Biochemist: What are we starting from, and how does it sit? I have an RCK N-terminal domain-containing protein from Eubacteriales and a 64-residue minibinder.

Target: MPHNIRVAVIGEDEYVPRLVRAILDRQIIPAGNMFLSEQDKAAVEAAAGRGVQLCESSAAAVVNSEIVLVCASRREMGTELAPISQCTRGRTLVTICDSGAVDIAFVKERVVFGTEIIAATIHRGEDGGLYATYAIDDGVRLFLHQPCRDMVDALCR

Starting binder: MEEEMLRKLERLKAAGSPFAEIFARVFSKLEAYRERGEEEKYREYLRREYESFRKFVSYYGGEL

The predicted pose of the binder on its target:
């Protein structure tokens, strides 16, 4: 049976509702393949009525997913990673932050060995539009990289 | 595993598909492990990428 990609969206950052809406509105994945923590109120509200999976915690959302999107400021990224840090082994973790200080090394120090890390930095252009640049850890599976880029790029459009 | 991915790559190249590039990158990484004599890393990377290849094909569907 063909396998659809399951995605967790984690964080309380201001970009989270935009990311959730962009993924769902563009049907990048089926809504039933999106996993959210019920504690992340802005994400839940953005996805209301769309048929996403609500989990008791961020860790529960992560363990159900192959791709984990974490949106947070530089200051809060460590706090957002901490509850999920031990359950990301073998998963593709994409950090989404408006600071390049959240890079591969930063994330490696804060998650379990065997996590496949992509660090996406969100930039604001002169026209006020957003765009992303990516740092990709050596071990990241390239067939999953493109779906991750599709989702982060959707945030920027 | 490799043969299935290679057949798909050849079909995508013949069709002029931009998806061919990701297959080429995967094979480039596999070859790099082989050239460095890193047989365990080669086998593990191949296994992981084949698993994700199946998901990739499902994800993009009829575009492949």
């Amino acid at each position: 049976m063909p396998h659809n990609i399951r995605v967790a969206v984690i964080g309380e950052d201001e970009y989270v509702p935009r990311l959730v809406r962009a993924i769902l509105d563009r049907q990048i994945i089926p809504a039933g393949n999106m996993f959210l923590s019920e504690q992340d109120k802005a994400a839940v509200e953005a996805a209301a009525g769309r048929g996403v999976q609500l989990c008791e915690s961020s860790a529960a959302a992560v363990v159900n997913s192959e791709i984990v999107l974490v949106c947070a400021s530089r200051r809060e990224m460590g706090t957002e990673l901490a509850p999920i840090s031990q359950c990301t082994r073998g998963r593709t973790l994409v950090t989404i932050c408006d600071s390049g200080a959240v890079d591969i090394a930063f994330v490696k120090e804060r998650v379990v060995f065997g996590t496949e890390i992509i660090a996406a930095t969100i930039h604001r252009g002169e026209d006020g539009g957003l765009y992303a640049t990516y740092a990709i850890d050596d071990g990241v599976r390239l067939f999953l990289h493109q779906p991750c880029r599709d989702m982060v790029d959707a945030l920027c459009r | 595993m490799e043969e299935e991915m290679l057949r798909k790559l050849e079909r995508l190249k013949a069709a002029g598909s931009p998806f061919a590039e990701i297959f080429a990158r995967v094979f480039s990484k596999l070859e790099a492990y082989r050239e460095r004599g890193e047989e365990e890393k080669y086998r593990e990377y191949l296994r992981r990428e084949y698993e994700s290849f199946r998901k990739f094909v499902s994800y993009y569907g009829g575009e492949l």

Structural biologist: The structures are modeled, so every effect on binding is a prediction, not a measurement. The binder gathers Met5, Ile22, Phe23, Val26, Phe53 and Phe56 around the target's Phe143, with some also reaching neighboring Leu142. Its third helix supplies most other contacts, from Arg48, paired with target Glu116, to Tyr60, hydrogen-bonded to target Asp150.

Biochemist: The first candidate combines R25Q and Y59F. What happens?

Structural biologist: Arg25, on the second helix, rests against target Leu142, while Tyr59, on the third, meets target Ile5, Ile28 and Pro147. Predicted affinity increases, making this the current lead. Gln25 only grazes Leu142, but Phe59 keeps the tyrosine's partners and adds Ile29. Binder Arg54 also gains target His3, and binder Phe56 gains Pro147. Losing the hydroxyl may suit this greasy patch, though the pair alone cannot separate the swaps.

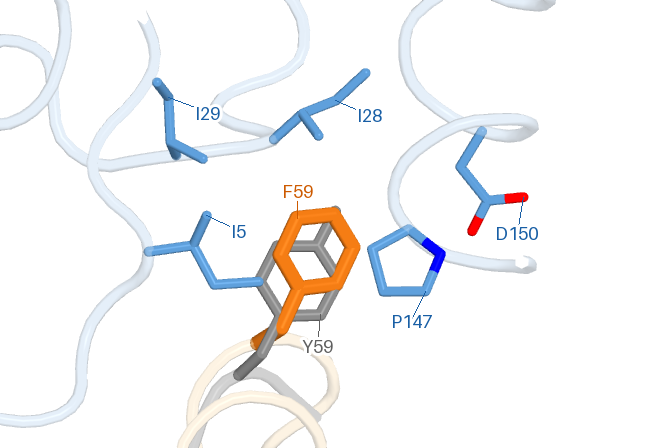
Y59F beside target Ile5, Ile28, Ile29 and Pro147, with the old side chain gray, the new one orange and target residues blue. Throughout, dashed lines are the polar contacts of just the one model drawn; the text follows the consensus of the predictions, so the two can differ.

Biochemist: What about I22V on top of that?

Structural biologist: Ile22 sits on the second helix against target Leu142 and Phe143. The swap is predicted to stabilize the complex greatly, and joins the current lead. Valine touches the same residues, so the contacts don't explain the gain. Perhaps a branched side chain one carbon smaller fits more comfortably.

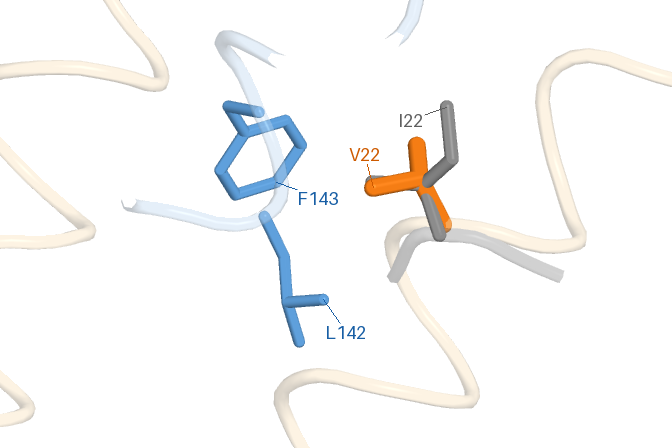
I22V with target Leu142 and Phe143.

Biochemist: And V26L together with F59Y?

Structural biologist: Val26, a turn along from Val22, also meets target Leu142 and Phe143, and Phe59 covers the target's isoleucine patch. Predicted affinity decreases sharply, so neither swap is kept. Leu26 hardly reaches its partners, and binder Met5 and Glu49 lose Phe143. Tyr59 gives up target Ile29 while gaining His3 and a hydrogen bond to Asp150. Leucine may disturb the seating around Phe143, but either swap could contribute.

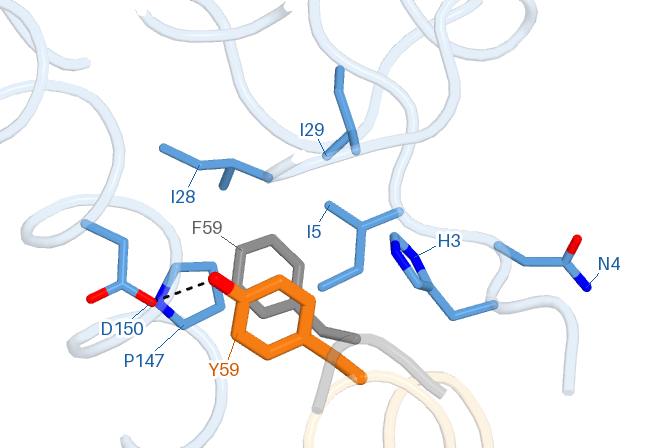
F59Y among target His3, Ile5, Ile28, Ile29, Pro147 and Asp150.

Biochemist: How do F53E and S58F fare?

Structural biologist: Both are on the third helix, where Phe53 leans on target Phe143 and Ser58 hydrogen-bonds to target Asn4 and the His3 backbone. The pair is predicted to destabilize the complex severely and is dropped. No reliable bound arrangement emerges. Plausibly, a charge is costly in the nonpolar cluster, and phenylalanine cannot replace serine's hydrogen bonding.

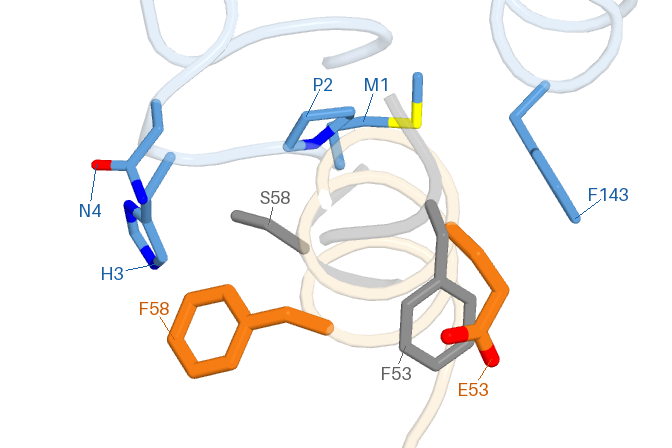
S58F and F53E with target His3, Asn4 and Phe143.

Biochemist: What comes of Y45F with E51Y?

Structural biologist: Tyr45 just brushes target Leu142, and Glu51, also on the third helix, has no consistent partner. There is a large decrease in predicted affinity, and the current lead stands. The candidate cannot be placed with confidence, and those sparse original contacts don't explain why.

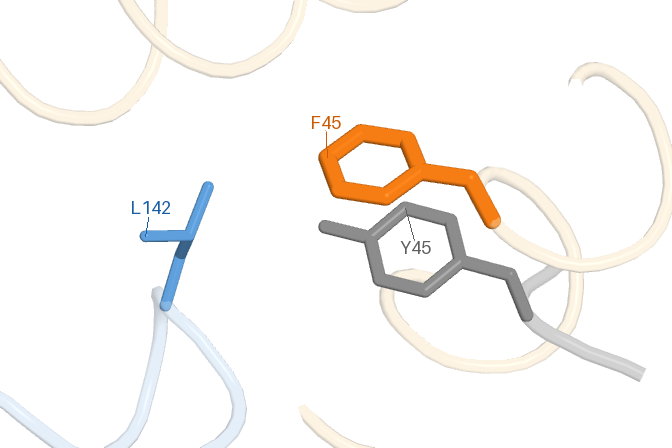
Y45F near target Leu142.

Biochemist: Suppose the only swap is V22F?

Structural biologist: Val22 lies against target Leu142 and Phe143. With phenylalanine, predicted affinity decreases steeply, so valine stays. The binding geometry becomes uncertain, but since even isoleucine does less well than valine, the ring is probably too bulky for this space.

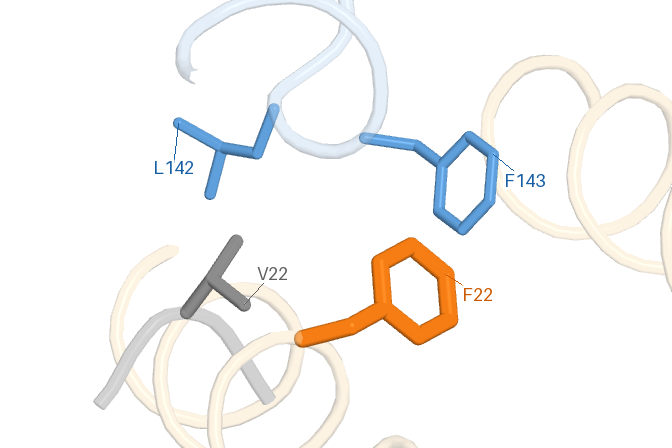
V22F beside target Leu142 and Phe143.

Biochemist: And V22A paired with K55E?

Structural biologist: Val22 has those same partners, while Lys55, on the third helix, touches target Ile5 and forms a salt bridge with Glu66, close to Arg141. These swaps are predicted to destabilize the complex strongly and are discarded. There is no dependable structure to inspect. Alanine might leave a gap and glutamate might repel Glu66, but their shares are unknown.

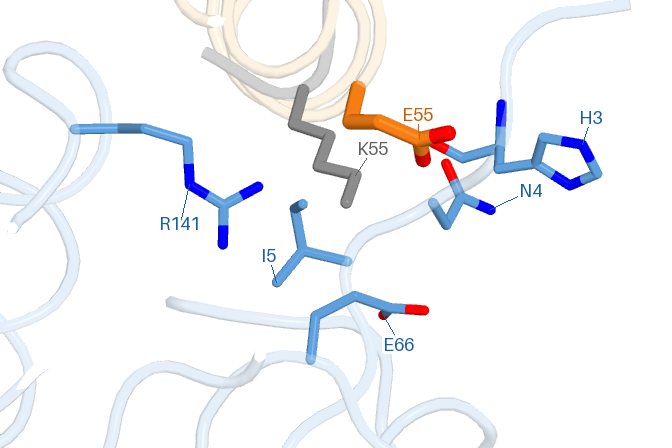
K55E with target Ile5, Glu66 and Arg141.

Biochemist: What do E49W and F56V do?

Structural biologist: Glu49, on the third helix, lies along target Arg141 and hydrogen-bonds to the backbone of Leu142 and Phe143. Binder Phe56 contacts target Phe143 and Pro147. Predicted affinity decreases greatly, leaving the current lead in place. The models settle on no clear arrangement. Tryptophan cannot accept backbone hydrogen bonds as a carboxylate does, and valine offers less surface than phenylalanine, so both may hurt.

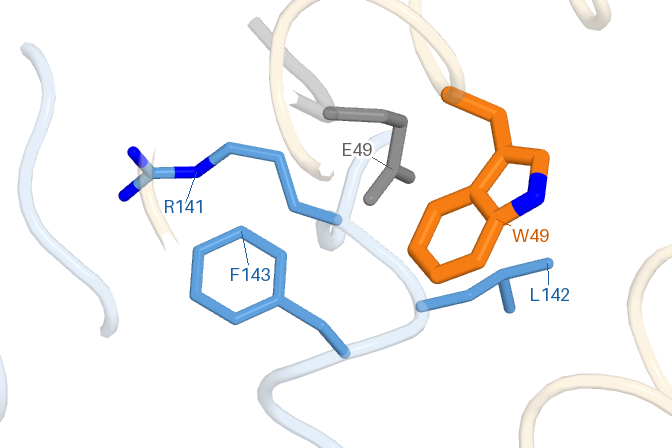
E49W alongside target Arg141, Leu142 and Phe143.

Biochemist: How about F59I alone?

Structural biologist: Phe59 spans target Ile5, Ile28, Ile29 and Pro147. Isoleucine is predicted to destabilize the complex, so the ring stays. Ile59 holds on to Ile5 and Pro147 but loses Ile28 and Ile29, although binder Tyr60 picks up target Gln146. Being hydrophobic seems insufficient here without the reach to cover the whole patch.

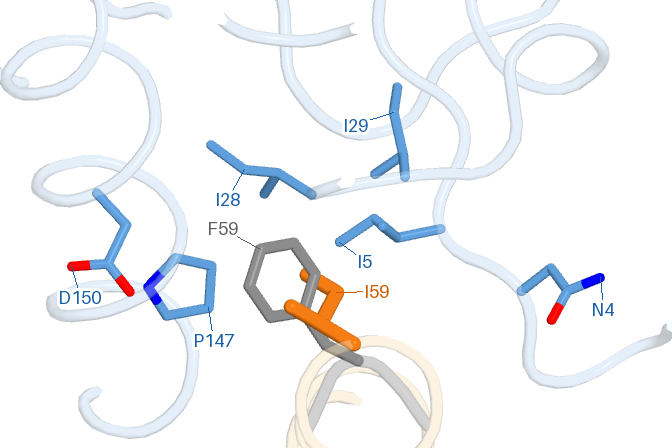
F59I among target Ile5, Ile28, Ile29 and Pro147.

Biochemist: What happens with V22M and F23V?

Structural biologist: These second-helix neighbors both touch target Phe143, and Val22 also meets Leu142. A steep decrease in predicted affinity rules the pair out. Where this candidate would sit is unclear. Lengthening one side chain while shrinking the next may misshape the pocket for Phe143, though neither effect is isolated.

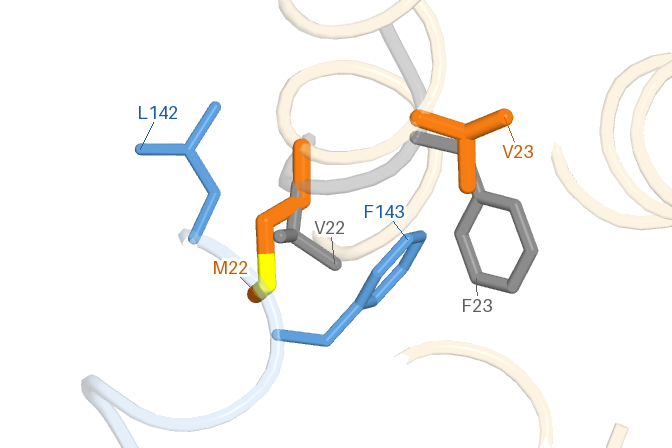
V22M and F23V with target Leu142 and Phe143.

Biochemist: And F56M plus Y60H?

Structural biologist: Phe56 bridges target Phe143 and Pro147, while Tyr60, a turn later, rests on Pro147 and hydrogen-bonds to target Asp150. Together the swaps are predicted to destabilize the complex greatly, and neither carries forward. No trustworthy placement results. Flexible methionine may pack less well than a flat ring, and histidine may be too short to reach Asp150.

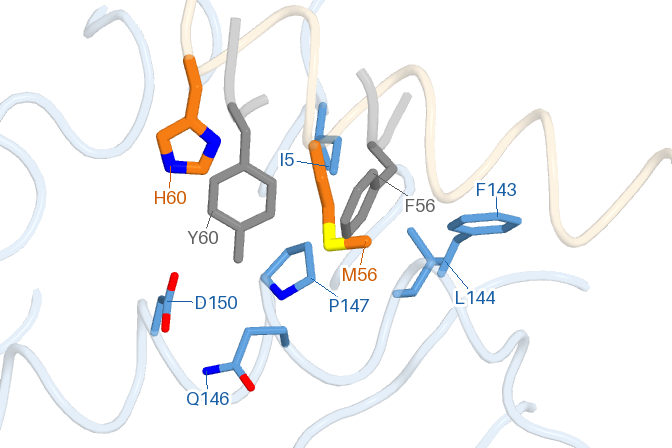
Y60H and F56M, overlaid on the earlier design's pose, with target Phe143, Pro147 and Asp150.

Biochemist: Where does R48F with F59Y land?

Structural biologist: Arg48 forms a salt bridge with target Glu116, hydrogen-bonds to the Gly139 backbone and lies against Arg141 despite their like charges. Phe59 occupies the isoleucine patch. Predicted affinity decreases sharply, so the current lead holds. Phe48 touches Glu116 and Arg141 without the polar bonds, and Tyr59 again trades target Ile29 for Asp150. Binder Phe56 also loses target Pro147. Lost polar anchoring and poorer packing could both matter.

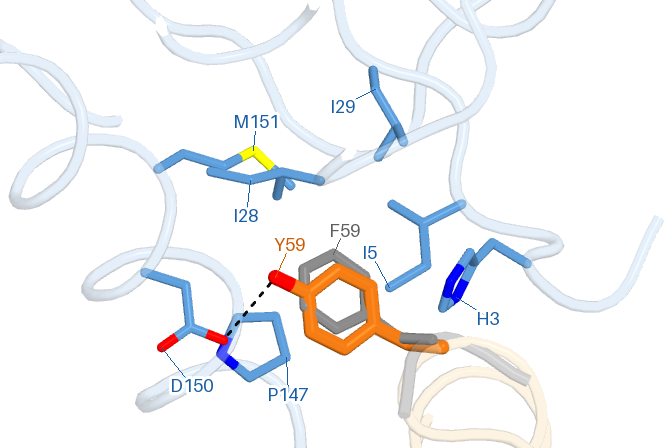
F59Y with target Ile5, Ile28, Ile29, Pro147 and Asp150.

Biochemist: What does Q25R do by itself?

Structural biologist: Gln25 makes only glancing contact with target Leu142. Predicted affinity is essentially unchanged, and glutamine stays. Arginine restores fuller contact with Leu142 to no evident benefit. That suggests Y59F supplied the first candidate's gain, although position 22 has changed since then.

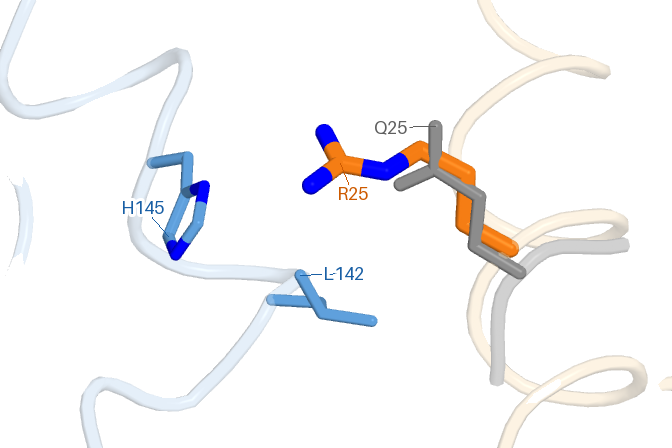
Q25R near target Leu142 and His145.

Biochemist: And Y60W?

Structural biologist: Tyr60 sits on target Pro147 and hydrogen-bonds to Asp150. Tryptophan is predicted to destabilize the complex severely and is not adopted. Its contacts cannot be read reliably. The larger ring system probably cannot reproduce tyrosine's combination of fit and a well-placed hydroxyl.

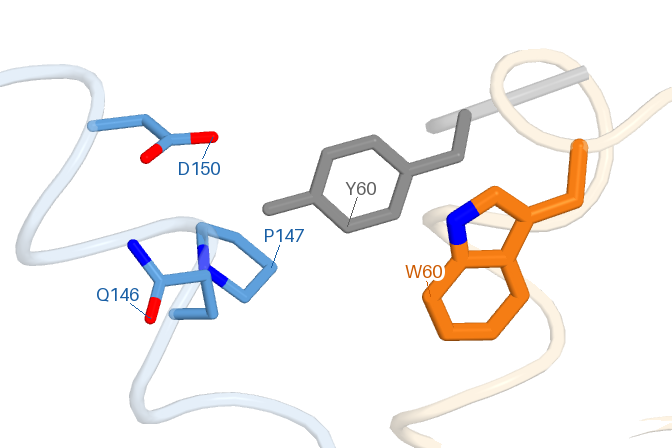
Y60W, overlaid on the earlier design's pose, with target Gln146, Pro147 and Asp150.

Biochemist: What follows from S58N and F59L?

Structural biologist: Ser58 bonds to target His3 and Asn4, beside Phe59 on the isoleucine patch. Predicted affinity decreases by a wide margin, so both originals remain. The bound position is unresolved. Leucine may lack reach, as isoleucine appears to, and asparagine may not fit serine's hydrogen-bond geometry.

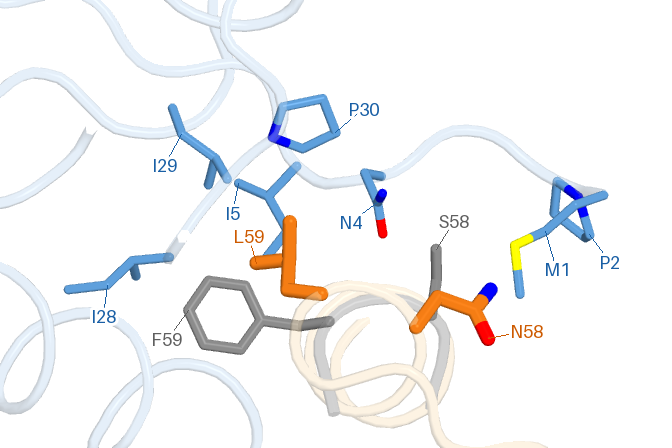
F59L and S58N, overlaid on the earlier design's pose, with target Asn4, Ile5, Ile28 and Ile29.

Biochemist: How do S52A and K55L fare?

Structural biologist: Ser52, on the third helix, touches target Arg141 and Leu144. Lys55 meets target Ile5 and pairs with Glu66, near the positive Arg141. This candidate is predicted to stabilize the complex and becomes the current lead. Ala52 keeps serine's partners. Leu55 gives up the salt bridge but still touches Ile5 and Glu66 and adds Leu144, while binder Glu51 gains a salt bridge with Arg141. Better nonpolar packing and less repulsion may explain it, but neither swap can take sole credit.

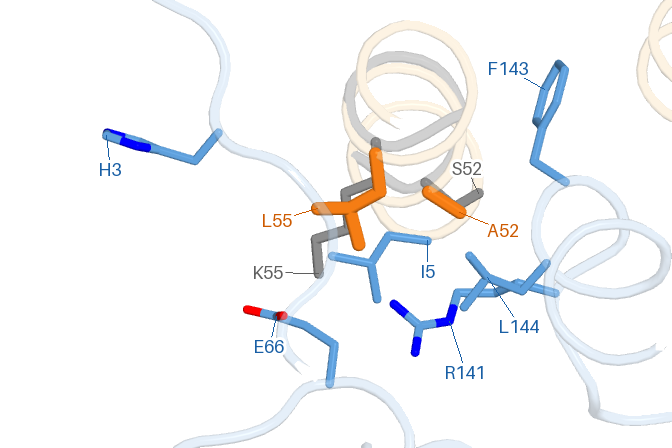
K55L and S52A with target Ile5, Glu66, Arg141 and Leu144.

Biochemist: Which design is best overall?

Structural biologist: That one, carrying I22V, R25Q, S52A, K55L and Y59F. Its predicted affinity is far above the starting design's, and its interface is modeled with confidence.

Final binder: MEEEMLRKLERLKAAGSPFAEVFAQVFSKLEAYRERGEEEKYREYLRREYEAFRLFVSFYGGEL

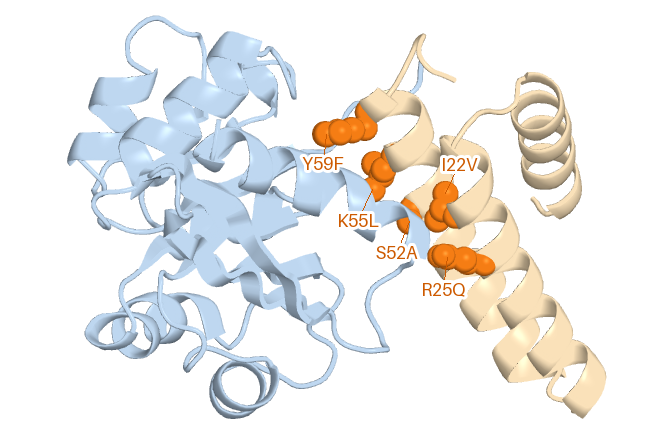
The whole final complex, with the target pale blue, the binder pale orange and side chains that differ from the start as orange spheres.

Biochemist: So what does this target want from a binder?

Structural biologist: The predictions favor a snug nonpolar pocket for target Phe143, built from binder Met5, Phe23, Phe53 and Phe56, with compact valines at 22 and 26 also meeting target Leu142. They favor phenylalanine at 59 across the target's isoleucines, and Ala52 with Leu55 against target Leu144.

Around that core, the preferred design keeps polar anchors: Arg48 to target Glu116, Glu49 to the target backbone at Leu142 and Phe143, Glu51 to target Arg141, Ser58 to the target backbone at His3 and Asn4, and Tyr60 to target Asp150. Binder position 25 accepts glutamine or arginine.

The clearest things to avoid, judging from single swaps, are a bulky ring at 22, the shorter isoleucine at 59 and tryptophan at 60. The predictions also discourage putting charge in the pocket, removing its rings or replacing polar anchors with aromatics, though that evidence comes from paired swaps.